# Fitting a minibinder to a Cerasicoccus arenae phosphoribosyltransferase domain

The binder covers a surface of loops and short helical stretches on a phosphoribosyltransferase domain-containing protein from Cerasicoccus arenae. Every structure and outcome here comes from computation, with nothing measured.

Target sequence, possibly one domain of the protein: MDDIIPVNQEMVLPRHLPYVSYSEGKGNSHVKTIARDDTALQTPPPMETQRRIGPDEIDTAIQSIVDQIVVLEPEPSKLIVVGVANGGVPFGQILAKRLSERYGSEIPLGQVNITFHRDDLGQNSVLPEKFRTSLPVEPDGHIVILADDVIFSGRSVRAALAELFDLGRPDSVRLAILFDRGSRRLPIQPDVIGFQENVDASQRVKVLLDPTNASRNEISLSSK

Starting binder, 85 residues in three helices: SRAEHEARVRELFRELNAALRRTIDAADAGDPERTRRARADARRGYRRHLKARIPGLDDNEISDDDVDYFIDEVVESGLEKRAAQ

In silico complex, binder last:
């Protein structure tokens, strides 16, 4: 098991992308040469092709996300980062740390769990408390940076928003996504994106983030 | 209806919780085949419960790694609690 908190395994989605881009670097510098192929986007991938995005490209993408958040929300006093468990938790940890460094003040960090209702945890269940939705402050009056590793249909983001709003009424929510694989089924669009590619339904996207060791960070796309 | 949907979600959670408890029991007893069978039930229960809780969620949005991580954490936590008694 990678483990008690396998950032990696919880972030894996079964999709592959032919290319990736992000907005901060003002170009698709570290993935565009492997993904930038308009002809390939018109032809679905026939078989498994393993692609990897390594730690340096992920670092650049996360830095781009941080830069964009600072532009969107120049005043940090109302910010909270909320990771969508489970894959968004390590991403949220990384974002909160880097945002805190950029603003020069501590940005609070919480999480929402979309798998279980809060009433499902406790003495009558075997669920560990670590899965509980937890915010360090009430969301009222705050700007929430809702962070998740991968967006697909948008249904999990909708569920995360529902969970968040059950706790209170933030002034606004910004959606930060590390990897947008396309194929939305809801009118939900991230405010900031690290990587963006249309990944065929036959493929998976696996995101591995270690907040304590960035050299382990990896995004892989493979056939199911 | 909404009431029927909520009742189904709660029923599916009870089934998942029971399968997880059986998995902990089997692991605690050191019975690998019993553990494997209960774990298979828990995997199916997790997926059924989550799809009911988030209507329209496609099965391919639920990774096997997420399911296995969840079950492993529950079993580890359950065994730790028993050892601490």
């Amino acid at each position: 098991m990678d483990d008690i908190i396998p950032v990696n395994q919880e972030m894996v989605l079964p999709r592959h992308l032919p290319y990736v881009s992000y907005s901060e670097g003002k170009g698709n510098s570290h993935v565009k040469t492997i993904a930038r192929d308009d002809t390939a986007l018109q032809t679905p991938p026939p078989m498994e092709t393993q692609r990897r995005i390594g730690p340096d490209e992920i670092d650049t993408a996360i830095q781009s996300i941080v830069d964009q958040i600072v532009v969107l929300e120049p005043e940090p006093s109302k910010l909270i980062v909320v990771g969508v468990a489970n894959g968004g938790v390590p991403f949220g940890q990384i974002l909160a740390k880097r945002l805190s460094e950029r603003y020069g003040s501590e940005i609070p960090l919480g999480q929402v769990n979309i798998t279980f209702h809060r009433d499902d945890l406790g003495q009558n269940s075997v669920l560990p408390e670590k899965f509980r939705t937890s915010l360090p402050v009430e969301p009222d009056g705050h700007i929430v940076i809702l962070a998740d590793d991968v967006i697909f249909s948008g249904r999990s983001v909708r569920a995360a928003l529902a969970e968040l709003f059950d706790l209170g009424r933030p002034d606004s929510v910004r959606l930060a996504i590390l990897f947008d694989r396309g194929s939305r089924r809801l009118p939900i669009q991230p405010d900031v994106i690290g990587f963006q590619e249309n990944v065929d339904a036959s493929q998976r996207v696996k995101v591995l983030l270690d907040p304590t060791n960035a050299s382990r960070n990896e995004i892989s796309l493979s056939s199911k | 209806s909404r009431a029927e949907h909520e009742a189904r979600v709660r029923e599916l959670f009870r089934e998942l919780n029971a399968a997880l408890r059986r998995t902990i029991d089997a692991a605690d007893a050191g019975d690998p085949e019993r553990t494997r069978r209960a774990r298979a039930d828990a995997r199916r229960g997790y997926r059924r419960h989550l799809k009911a809780r988030i209507p329209g969620l496609d099965d391919n949005e639920i990774s096997d790694d997420d399911v296995d991580y969840f079950i492993d954490e529950v079993v580890e936590s359950g065994l730790e609690k028993r050892a601490a008694q």

Helix 1 lies against the target's Phe116, Asp120 and Val126. Helix 2 meets target residues 114–117, the connecting loop after it reaches Phe152 and Arg155, and helix 3 covers Pro128 and Phe131. All mutations are in the binder, and each mutant is compared with the working design, the best so far.

## Helix 2 and the connecting loop

Problem. What does Asn60Thr do in the connecting loop?

Solution. It scores level with the starting design, which stays. Both side chains only graze the target's Phe152 and Ala201, so little is exchanged, although the pose shifts.

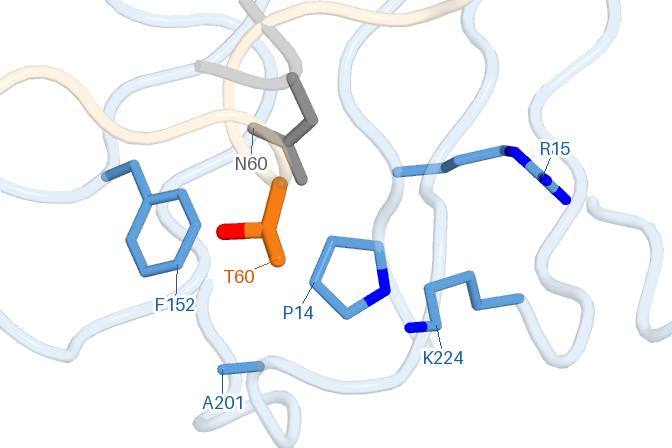
Asn60Thr near Phe152 and Ala201, with the old side chain gray, the new one orange and target residues blue. Each close-up shows one of several predicted models, with close polar atoms joined by dashes; some don't hold up in repeat predictions, and the text doesn't count them.

Problem. How does Pro32Glu + His49Phe + Ile54Val + Phe70Leu compare?

Solution. This mutant scores above the start and becomes the working design. Phe49 extends the histidine's contact with target Phe116 to Thr115, plausibly a better nonpolar fit. The smaller Val54 and Leu70 release target Ile114 and Leu127 respectively, and Glu32 has no steady partner. The pose shifts, and the binder's Arg53 now hydrogen-bonds to His117 and the Thr115 backbone. No single mutation can take the credit.

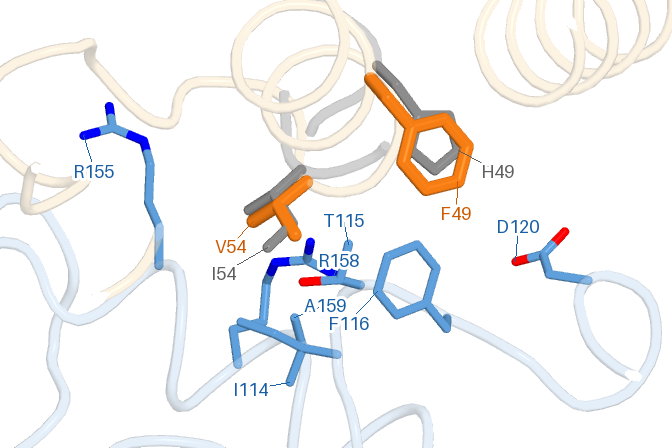
Ile54Val and His49Phe beside target Thr115, Phe116, Arg155 and Ala159.

Problem. What follows from Phe49Thr + Arg53Tyr + Gly56Asp + Glu61Trp?

Solution. It scores far below the working design, with no reliable placement on the target. Arg53 had supplied hydrogen bonds and a salt bridge to target Asp120, while Gly56 and Glu61 held Arg155. Losing both charges and the ring at 49 may remove too much support.

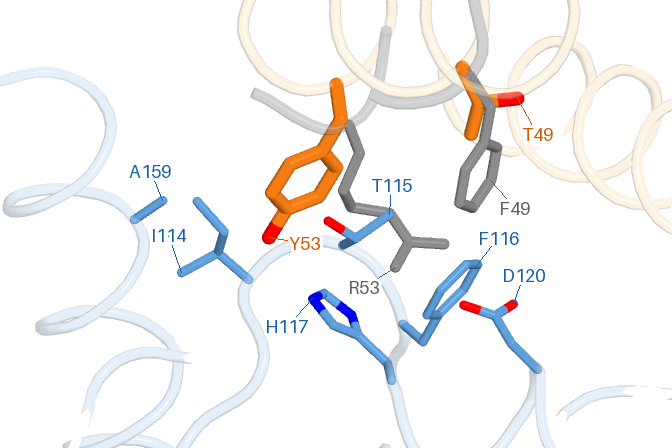
Arg53Tyr and Phe49Thr laid onto the earlier pose, near target Thr115, Phe116, His117 and Asp120.

Problem. And Leu20Phe + Arg53Tyr + Glu61Lys + Leu70Phe, spread across the interface?

Solution. Again the mutant scores far below, and its position is uncertain. Tyrosine cannot replace the salt bridge to target Asp120, and Lys61 would bring a positive charge toward target Arg155. The larger rings at 20 and 70 may also contribute.

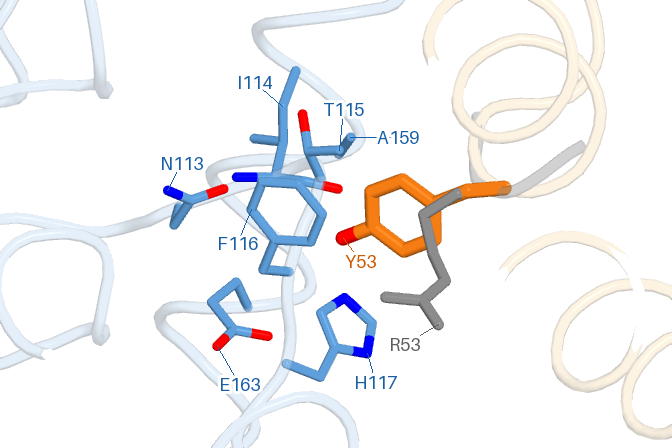
Arg53Tyr laid onto the earlier pose, near target Thr115, Phe116 and His117.

## Helix 3 and the connecting loop

Problem. Does removing a charge from helix 3 with Asp72Asn matter?

Solution. The two designs score about alike, so Asp72 stays. Neither side chain steadily contacts the target. A salt bridge appears between binder Asp65 and target Arg204, without evident benefit.

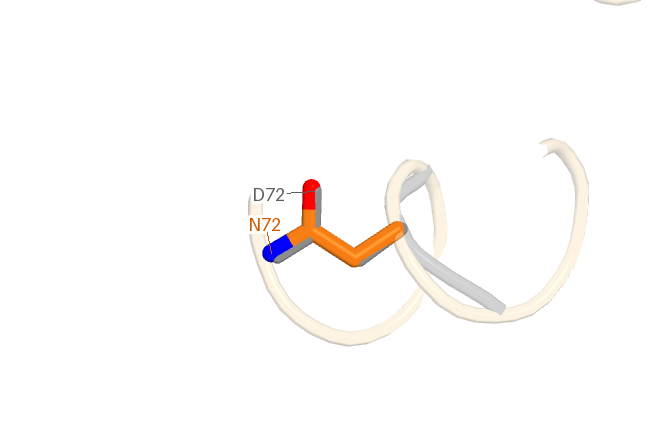
Asp72Asn, with no target residue close enough to draw.

Problem. What about a larger loop residue, Leu57Phe?

Solution. It scores on a par with the working design and is not kept. Leucine only brushes target Arg155 and Ser156, whereas the ring rests on both and on Ile114. The pose shifts and binder Val54 leaves Arg155, perhaps cancelling the gain.

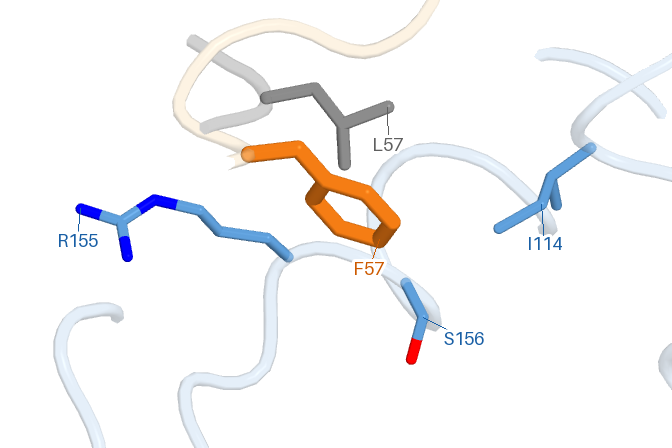
Leu57Phe beside target Ile114, Arg155 and Ser156.

Problem. How does Arg21Lys + Val54Ala + Pro55Ile + Glu61Arg fare?

Solution. It scores below the working design. Lys21 preserves the arginine's contacts, and Ile55 reaches target Ile114 and Thr115. However, Ala54 loses its packing, Arg61 leaves target Phe152, Ser153 and Arg155 for Ala85, Ile114 and Asp148, and binder Gly56 loses its backbone hydrogen bond. The loop's released hold on Arg155 may outweigh its new contacts.

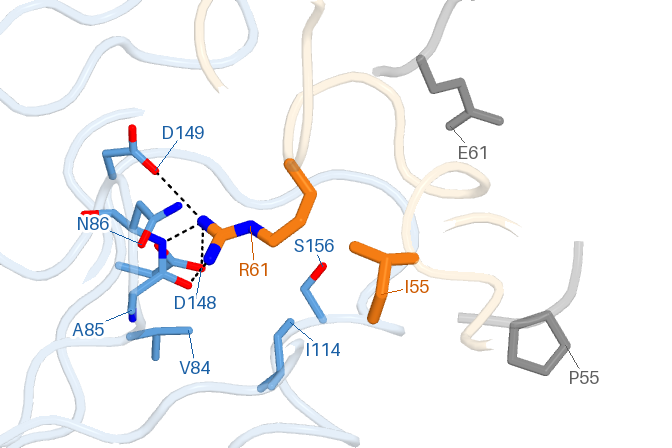
Glu61Arg and Pro55Ile, with the old binder laid onto the new pose, near target Ala85, Ile114 and Asp148.

## The face around target Val126 and Phe116

Problem. What is the effect of Leu20Val + Ile24Tyr + Tyr46Met + Arg53Tyr?

Solution. The mutant scores far below the working design and finds no dependable pose. Leu20 and Ile24 had covered target Val126, and Tyr46 had lain on Thr115 and Phe116. Both patches change along with Arg53, so the cause is unresolved.

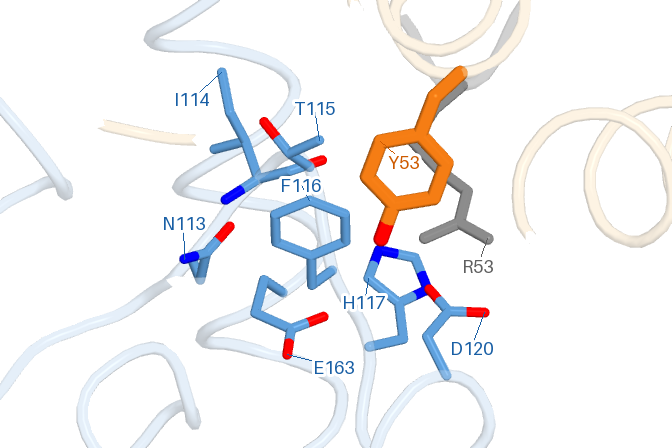
Arg53Tyr laid onto the earlier pose, near target Thr115, His117 and Asp120.

Problem. Where does Asn17Leu + Arg53Tyr + Leu57Ala + Val74Ala land?

Solution. It too scores far below, without a trustworthy pose. Leucine cannot make Asn17's hydrogen bonds to the target backbone at Asn124 and Val126, and alanine offers less than Val74 to Val126 and Pro128. Arg53Tyr is common to all these unplaced mutants, which implicates it, though it never appears alone.

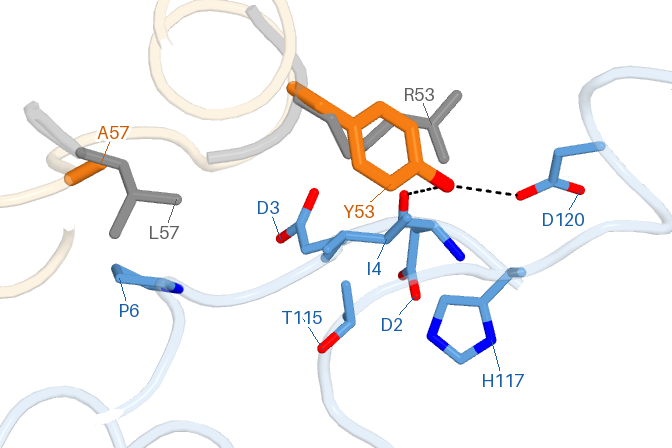
Arg53Tyr and Leu57Ala, with target residues including Thr115, His117 and Asp120.

Problem. How does Leu20Asn + Leu57Val + Asp64Asn compare?

Solution. It scores far below the working design. Asn20 still meets target Val126, but a polar amide suits that greasy side chain poorly, a plausible cause. Positions 57 and 64 lose only marginal contacts. As the pose shifts, binder Leu16, Tyr46 and Val54 each lose some packing too.

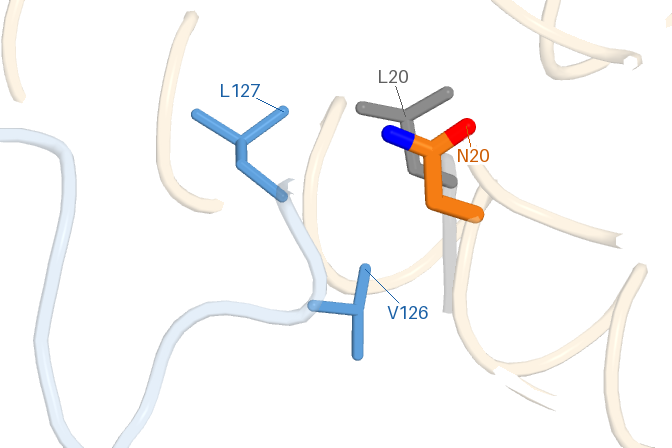
Leu20Asn beside target Val126 and Leu127.

Problem. What comes of Asn17Val + Ile24Trp + Phe49Ser + Val54Trp?

Solution. The result scores far below the working design. Val17 forfeits the backbone hydrogen bonds, and Ser49 loses target Phe116. Trp24 stays on Val126 and Trp54 gains contacts with Ile114 and Ala162 in a shifted pose, but the added bulk apparently does not compensate.

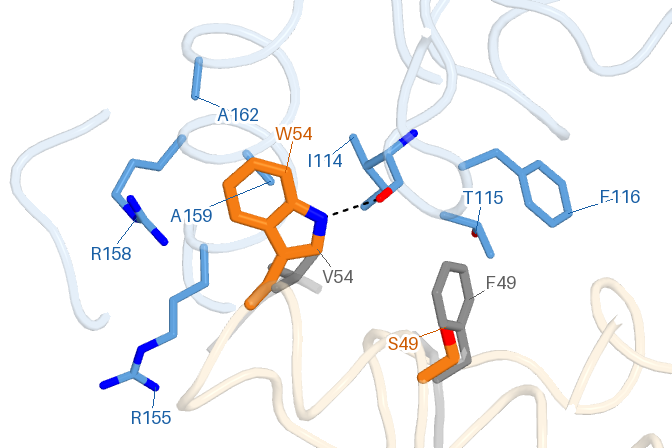
Val54Trp and Phe49Ser near target Ile114, Thr115, Phe116 and Ala159.

## Helix 2 and the binder's outer surface

Problem. What does Leu50Lys do in helix 2?

Solution. It scores above the working design and is carried forward. Lysine rests on target Thr115 as leucine did, and binder Tyr69 gains contact with Phe131. A flexible chain with a water-friendly tip may suit this spot, but the contacts do not settle why.

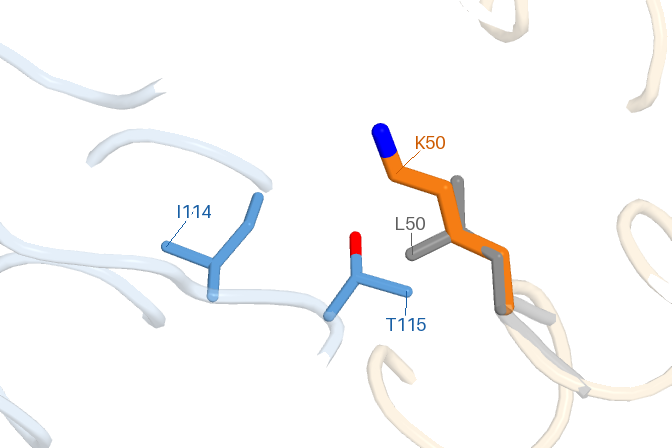
Leu50Lys beside target Ile114 and Thr115.

Problem. What about Ser1Gly + Arg34Ala + Ala42Val, at the N-terminus and in helix 2?

Solution. This mutant scores above its predecessor and becomes the working design. None of these positions steadily touches the target, before or after. Binder Asp66 gains a hydrogen bond to target Asn86, while Lys50 eases off Thr115. The effect is presumably indirect.

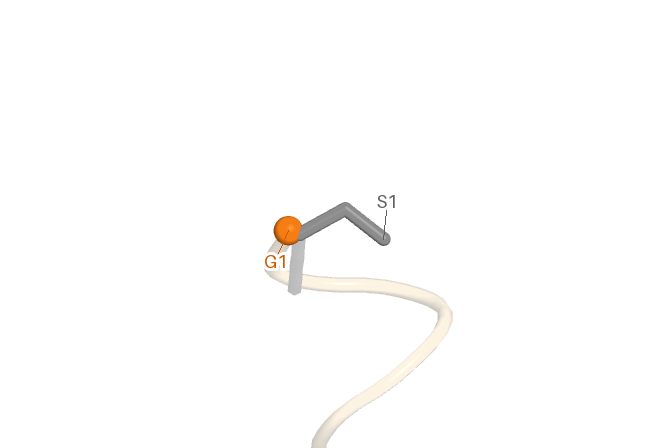
Ser1Gly, with no target residue near enough to draw.

## The binder residues facing target Phe116

Problem. What happens with Phe13Arg in helix 1?

Solution. It scores below the working design. Arginine gains a salt bridge to target Asp120 and a hydrogen bond to the Asp119 backbone, but abandons Phe116 and Leu127. Binder Asn17 also loses its backbone hydrogen bonds. Here, nonpolar packing seems worth more than an added charge pair.

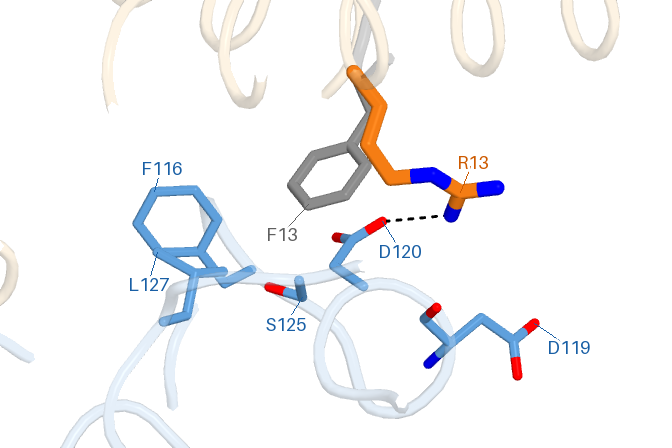
Phe13Arg among target Phe116, Asp119, Asp120 and Leu127.

Problem. How does Gly1Ser + Phe49His + Lys50Met + Leu70Phe fare?

Solution. It scores far below the working design, despite added contacts. His49 hydrogen-bonds to the target's Thr115 backbone, Met50 leans on Ile114 and Thr115, Phe70 regains Leu127, and Ser1 stays clear. Binder Arg53, however, trades its bonds to Thr115, His117 and Asp120 for Ile114 and Glu163, much as in the starting design. That switch may matter, but no mutation is isolated.

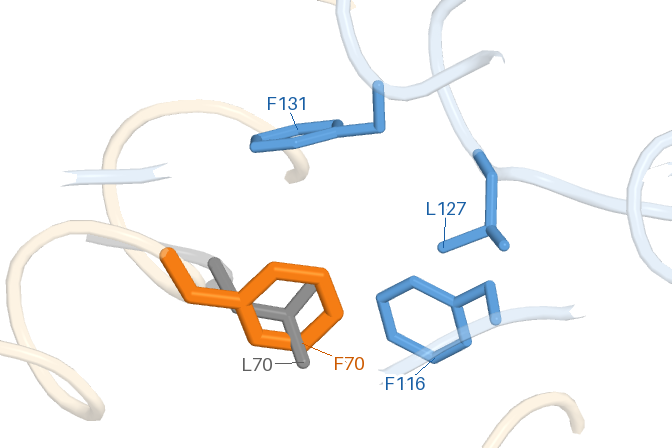
Leu70Phe beside target Phe116, Leu127 and Phe131.

## What this target asks of a binder

The best design carries Ser1Gly + Pro32Glu + Arg34Ala + Ala42Val + His49Phe + Leu50Lys + Ile54Val + Phe70Leu. It scores far above the start, with a confidently predicted interface.

Final sequence: GRAEHEARVRELFRELNAALRRTIDAADAGDEEATRRARADVRRGYRRFKKARVPGLDDNEISDDDVDYLIDEVVESGLEKRAAQ

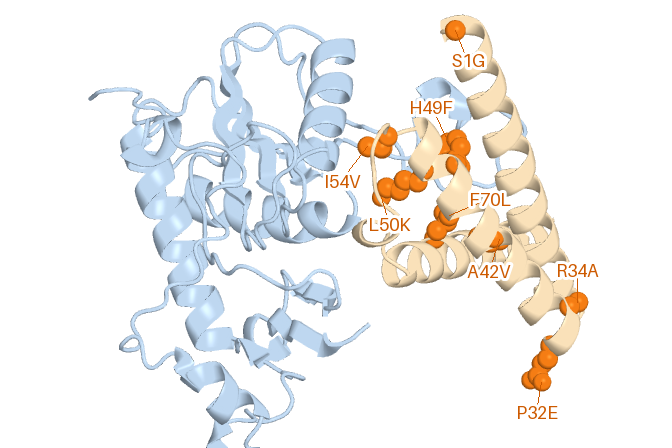
The final complex, with the target pale blue, the binder pale orange and side chains that differ from the start as orange spheres.

The predictions favor nonpolar cover for two target residues: binder Phe13, Tyr46, Phe49 and Leu70 around Phe116, and Leu20, Ile24 and Val74 around Val126. They also favor polar anchors: Asn17 for the target backbone at 124 and 126, Arg53 for Thr115, His117 and Asp120, and Gly56 and Glu61 for Arg155 and Ser153, with a compact Val54 alongside. Lysine is preferred to leucine at 50, while 57, 60 and 72 tolerate the single mutations tried.

They disfavor arginine at 13 and, less certainly because these mutations came in groups, tyrosine at 53, a polar residue at 20, a small one at 49, a nonpolar one at 17 and a positive charge at 61. Extra contacts that displace the existing anchors are not expected to strengthen binding.